# Variants of a minibinder against SdaR

The target is the sugar diacid utilization regulator SdaR from Enterobacterales.

Target sequence: MIEVGSKVQPQRQIYYFREMAMLCLFRVLEDSYMVNFFINNVRQLLEHDSGEVLLDTLSSFIANNAEPGKTSLLLGIHRNTLTYRLQQIKKHIQLDPMVFTDLTQLAVSVHCYRRLNPRQSEWIDSLS

Starting binder sequence: HNLTPKEKEDARIIAIMEEKDANLIVQAAIILMHIPTDLKFAEALFKMFERDTNEFKEKAKDEPEGDEHIKEANRVMDWVKEELRKAQ

Here is the predicted structure of the unmutated complex.
């Protein structure tokens, strides 16, 4: 497990999952067989009975810079529900959203998936 | 389609190499996220990334499909170098 970046101060600025950085990385990935590796993480998650809800939760967690309080508030759920959903994600796809490097992989995965499935972004609105 | 024991072992090796490729890409993503806020730290992360990538490429030379993994590692490393150069 790689813990690069976890020691950097101030952490909120450093852990911004900035759209521009992800767009730049996707341009490198779109000619690589590895794009399917990242997309497969999202596809595995969507195979879960609650997969669409888990993907929405994960996307919100990433967008809110991995802040559980802000995420649970914006989703309209209790913190215990958020914790449960994040553990279901970890259990199902073997990547822990509470570990920065795993969450970074998940952020790359969600970004790749959305670039190829733009309707999925609109799907999130239907869950609210 | 039932896989033979050899086909199962080959699939396992491929998955391990894919996971290593994914890890290099995650390291690159972390470097890119730091460029706008702390360029010197991003450069320090790149030096570690470059060393790890070179060690990976050396080991990959003798592996099945090693040339493809080396090509991917070079593409990612060259791209991060260019983004660091642009930010200077």
């Amino acid at each position: 497990m790689i813990e690069v970046g976890s020691k950097v101060q101030p952490q909120r600025q450093i852990y911004y999952f900035r759209e521009m950085a992800m767009l730049c990385l996707f341009r490198v990935l779109e000619d690589s067989y590895m794009v399917n590796f990242f997309i497969n993480n999202v596809r595995q998650l969507l195979e879960h009975d609650s997969g669409e809800v888990l993907l929405d939760t994960l996307s919100s967690f990433i967008a809110n810079n991995a802040e559980p309080g802000k995420t649970s508030l914006l989703l309209g759920i209790h913190r215990n529900t958020l914790t449960y959903r994040l553990q279901q994600i970890k259990k199902h796809i073997q990547l822990d959203p509470m570990v920065f490097t795993d969450l970074t992989q998940l952020a790359v995965s969600v970004h790749c998936y959305r670039r190829l499935n733009p309707r999925q972004s609109e799907w999130i609105d239907s869950l609210s | 389609h039932n896989l033979t024991p050899k086909e199962k072992e080959d699939a396992r090796i491929i998955a391990i190499m894919e996971e290593k490729d994914a890890n290099l890409i995650v390291q690159a993503a972390i470097i890119l996220m730091h460029i706008p806020t702390d360029l010197k730290f991003a450069e320090a992360l790149f030096k570690m990334f470059e060393r790890d990538t070179n060690e990976f490429k050396e080991k990959a030379k003798d592996e099945p499909e090693g040339d493809e993994h080396i090509k991917e590692a070079n593409r990612v490393m060259d791209w991060v170098k260019e983004e660091l150069r642009k930010a200077q």

All structures and outcomes here are computed rather than measured, with each effect judged by comparing predicted interfaces.

## Helix 1 and its neighbours

What do the binder swaps H34A in helix 1 and F41E in helix 2 do to the interaction?

Result: They tighten it greatly in the prediction, and this variant becomes the working design. Neither old residue has a steady contact, whereas A34 rests against target Y15 and E41 hydrogen-bonds to it. The binder also shifts, bringing its M33 onto target M22 and its R75 into a hydrogen bond with the backbone of target V28. Neither swap can be credited alone.

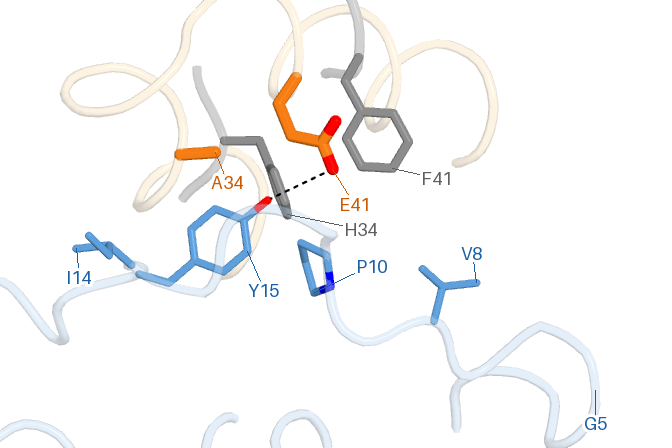
H34A and F41E near target I14 and Y15, with old side chains gray, new ones orange and target residues blue. These views use one predicted model apiece and draw its polar contacts as dashes; the description keeps to bonds found in a majority of the models.

Should A22G, in helix 1, bind worse than the working design?

Result: Yes, it is predicted to bind far worse. Binder A22 sits against target F37 and F38, and with glycine the binder cannot be placed reliably. Losing the methyl group probably costs both packing and helix stability.

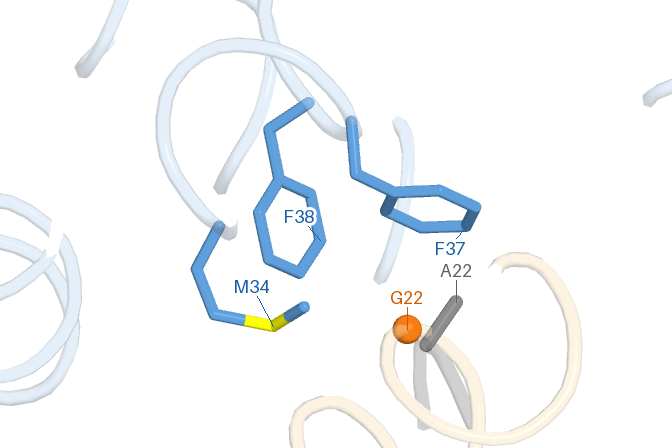
A22G beside target M34, F37 and F38.

Would a variant with E19L and L32K, both in helix 1, be preferred?

Result: No, the working design is expected to bind far better. Binder E19 has no steady partner, while L32 lies against target L25. The variant has no dependable binding arrangement. A charge facing leucine is a plausible cause, though the swaps are not separated.

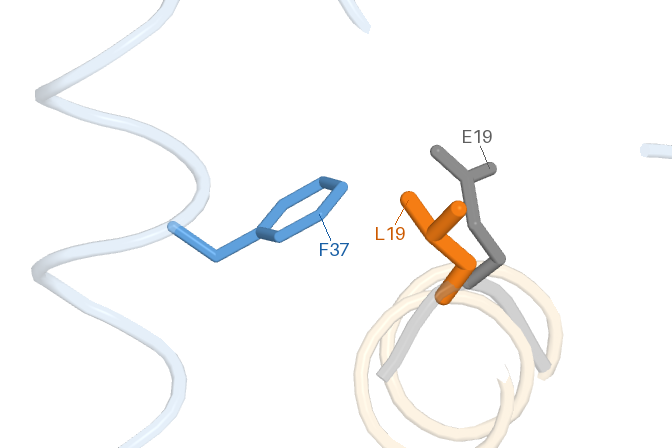
E19L near target F37, with the variant laid onto the working design's pose.

Are D21P in helix 1 and H69R in helix 3 bad news for binding?

Result: Yes, predicted binding suffers severely. Binder D21 and H69 both hydrogen-bond to target Y33, and D21 also touches target M34. The variant's placement is uncertain. Proline may distort the helix, and arginine may fit poorly where histidine meets the tyrosine ring.

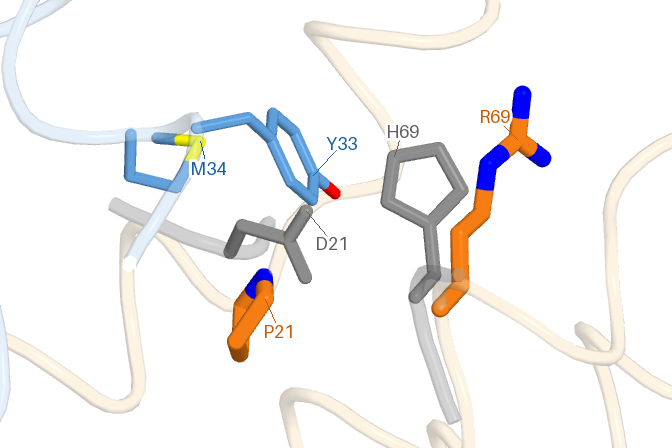
D21P and H69R near target Y33 and M34, overlaid on the working design's pose.

How does D21L compare with the working design?

Result: It is predicted to outperform it by a wide margin, and is carried forward. Leucine gives up the hydrogen bond to target Y33 but stays against target M34. Binder E19 now reaches target F37, and binder E72 meets target Y33. A nonpolar side chain probably suits the methionine better than aspartate, which is costly to shield from water, and leucine also favors a helix.

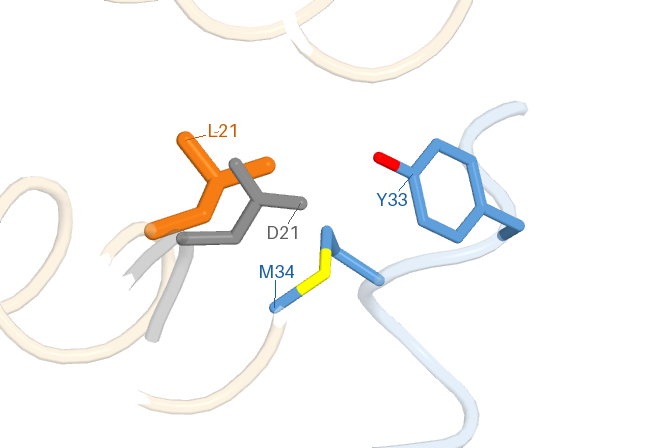
D21L beside target Y33 and M34.

Which way does affinity move with V26I and M33Q, both in helix 1?

Result: Predicted affinity moves downward. Binder I26 keeps valine's contacts with target T104 and Q105 and adds F38 and V108. Binder Q33 stays on target F17 and hydrogen-bonds to the backbone of R18, but loses M22. Isoleucine may crowd its site, or glutamine may be too polar for its own.

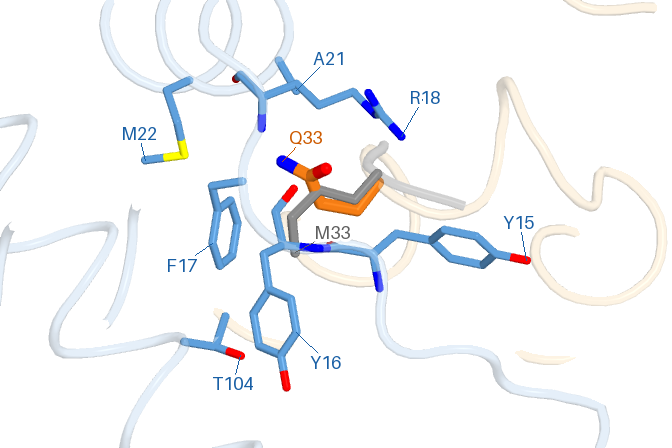
M33Q among target F17, R18 and M22.

## Helix 3, helix 2 and the loop

What does E68K, in helix 3, do to the interaction?

Result: Nothing notable; the modelled interaction holds, and the working design is unchanged. Either side chain leans on target Y33, which suggests that the sign of the charge matters little here.

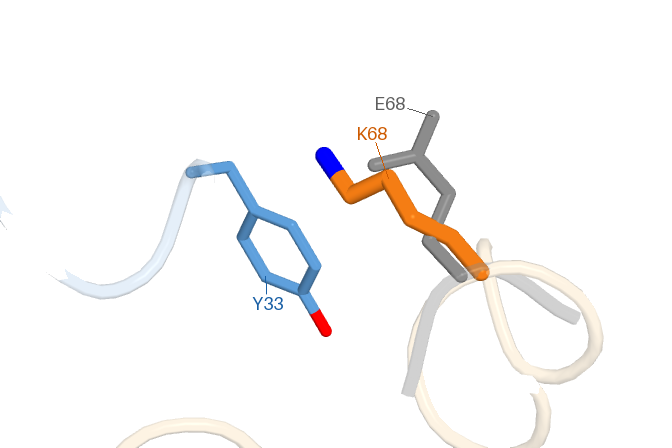
E68K beside target Y33.

Should a variant with D38N in the loop and T53Y in helix 2 bind worse?

Result: No, it is expected to bind about the same, and is not kept. Neither position has a steady target contact before or after, which probably explains the tolerance.

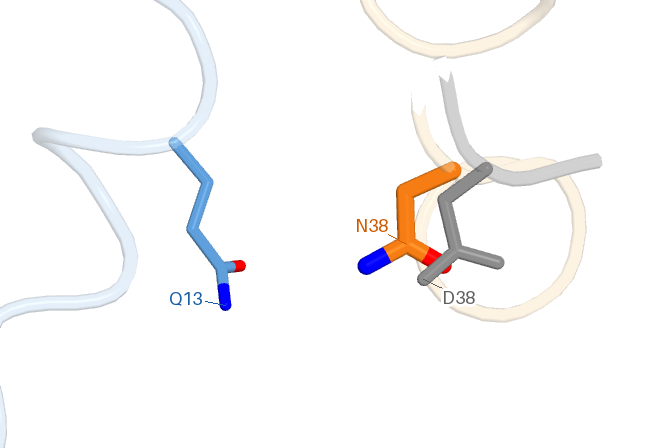
D38N near target Q13.

Would E41D in helix 2 with R75M in helix 3 be preferred?

Result: No, the working design binds better in the prediction. Binder M75 touches target V28 but cannot make arginine's hydrogen bond to its backbone. Binder D41 loses glutamate's faint contact with target Y15, and binder L32 leaves target A21. Either swap could contribute.

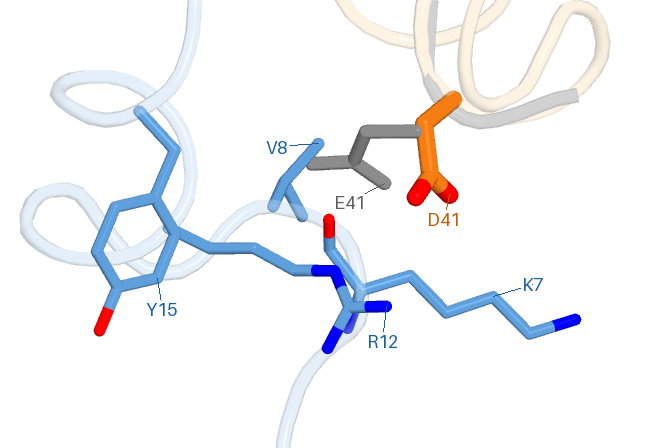
E41D near target R12 and Y15.

Is R75Q alone bad news for binding?

Result: Yes, computed binding suffers. Glutamine only grazes target V28, and the backbone hydrogen bond disappears. Arginine seems to offer both reach and a hydrogen-bond donor, whereas glutamine is shorter and methionine has no side-chain donor.

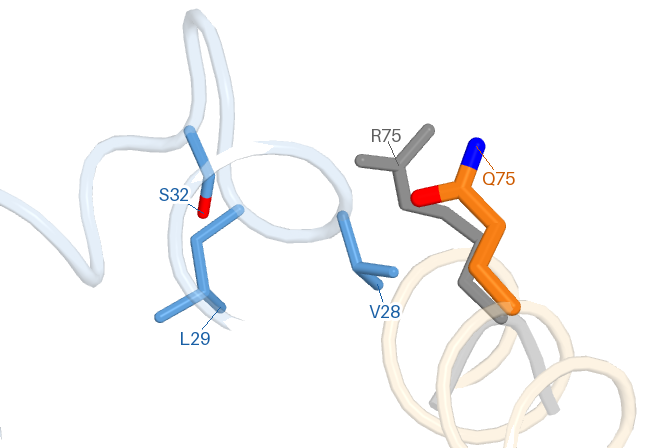
R75Q beside target V28, L29 and S32.

How does E41R in helix 2 with E72Y in helix 3 compare with the working design?

Result: It is predicted to underperform badly. Binder Y72 lies across target D31, Y33 and M34 but lacks glutamate's hydrogen bond to S32, and binder R41 loses the light touch on target Y15. The binder shifts, separating its I25, L32 and P36 from target L29, A21 and R18, respectively, although its W79 gains target R27. That displacement may outweigh the new packing, and either swap could cause it.

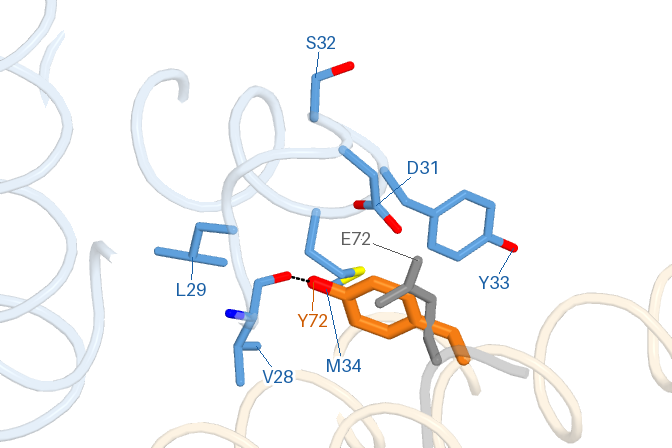
E72Y among target D31, S32, Y33 and M34.

## The nonpolar faces of helices 1 and 3

Which way does affinity move with I25S and A34R, both in helix 1?

Result: Sharply downward, by prediction. Binder I25 nestles among target L25, L29, M34 and F38, while binder A34 meets target Y15. No trustworthy complex emerges for the variant. Small, polar serine probably leaves the hydrophobic pocket unfilled, and arginine may be too bulky beside Y15.

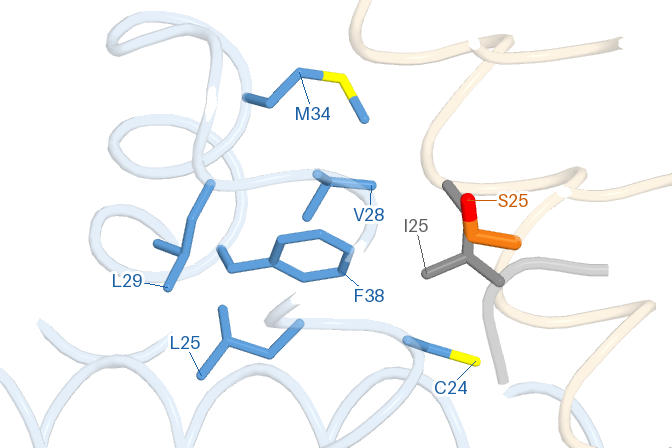
I25S among target L25, L29, M34 and F38, overlaid on the working design's pose.

What do E68K and W79L, both in helix 3, do to the interaction?

Result: They tighten the predicted interaction, and both enter the working design. Binder K68 stays on target Y33, and L79 touches target C24, L25 and V28, as tryptophan does. Binder L32 gains target C24 and L25, and binder E83 gains C24, while binder E19 leaves target F37. Since E68K alone is neutral, W79L is the likelier cause, perhaps because a smaller side chain lets its neighbours settle closer.

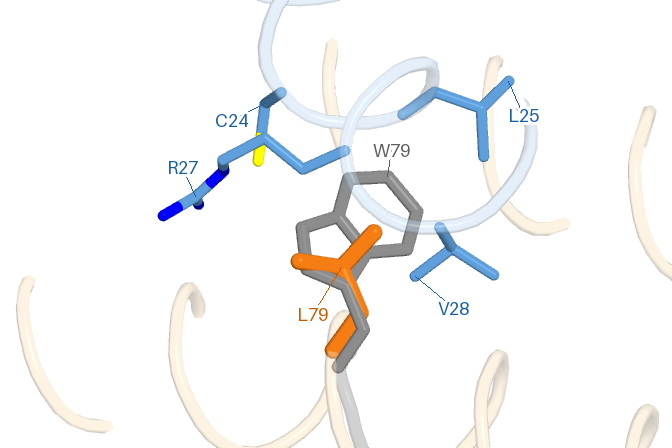
W79L beside target C24, L25, R27 and V28.

Should T53Y in helix 2 with the reversal K68E in helix 3 bind worse?

Result: No, predicted binding is about the same, and the working design keeps T53 and K68. Binder position 53 still has no steady partner. Binder E68 only brushes target Y33, while binder E72 gains packing against target S32. This supports the inference that L79 matters more than K68.

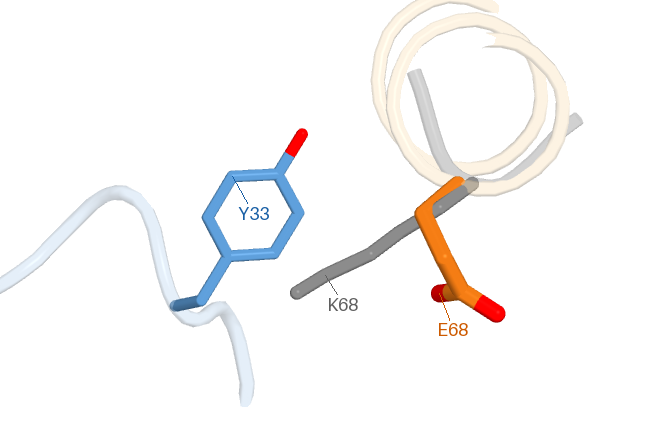
K68E beside target Y33.

Would A29M in helix 1 with E72W in helix 3 be preferred?

Result: No; neither design is expected to bind better, so the working design stands. Binder M29 firms up alanine's faint contacts with target M22, L25, T104 and V108 and adds A21. Binder W72 covers target V28, D31, S32 and Y33 but loses the S32 hydrogen bond. Binder R75 also loses its bond to target V28, and binder L32 and M33 leave target C24 and M22, respectively. Gains and losses may cancel.

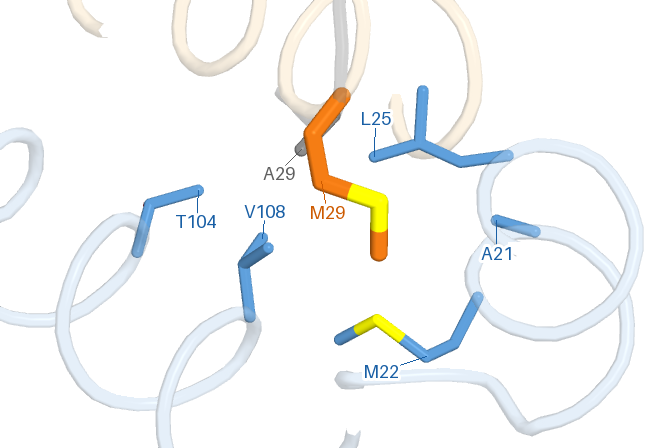
A29M among target A21, M22, L25, T104 and V108.

Is I30L, in helix 1, bad news for binding?

Result: No, it is neutral news in the prediction, and the swap is not kept. Both isomers rest on target F100 and T104, so this site appears to accept either branching pattern.

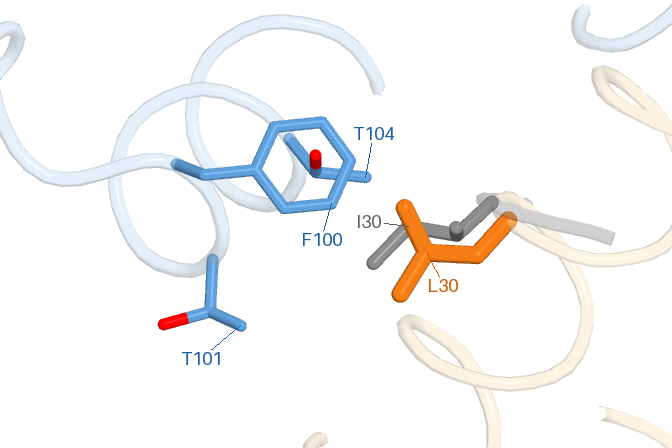
I30L beside target F100, T101 and T104.

## The whole interface

The best design overall carries D21L, H34A, F41E, E68K and W79L. It is predicted to bind far better than the start, with a confidently modelled interface.

Final sequence: HNLTPKEKEDARIIAIMEEKLANLIVQAAIILMAIPTDLKEAEALFKMFERDTNEFKEKAKDEPEGDKHIKEANRVMDLVKEELRKAQ

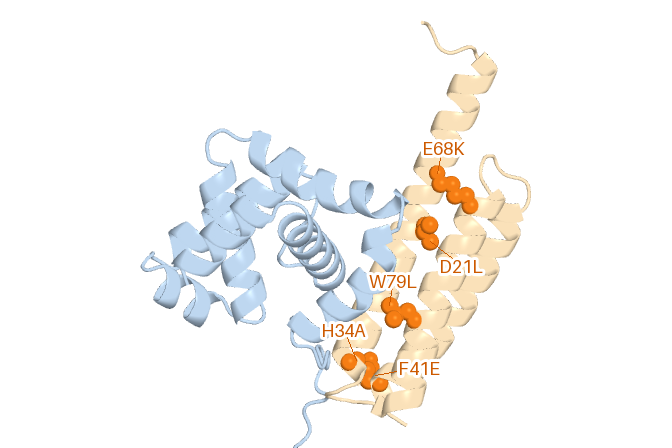
The final complex, with the target pale blue, the binder pale orange and side chains that differ from the start as orange spheres.

The predictions favor a nonpolar face on binder helix 1: leucine at 21 against target M34, alanine at 22 against target F37 and F38, and isoleucine at 25 among target L25, L29, M34 and F38. Binder V26, I30, L32 and M33 extend that face, with leucine equally acceptable at 30. Binder A34 and E41 are favored as a pair, although neither keeps a steady contact in the final complex.

On helix 3, they favor leucine over tryptophan at 79, against target C24, L25 and V28, and arginine at 75 to reach the V28 backbone. Binder H69 and E72 supply hydrogen bonds to target Y33 and S32, respectively, while positions 38, 53 and 68 tolerate the swaps tried.

They argue against glycine at 22 and glutamine at 75. Less certainly, because the evidence comes from paired swaps, they disfavor proline or polar side chains in the nonpolar face of helix 1. Extra packing alone does not guarantee better predicted binding, especially when existing contacts are lost with it.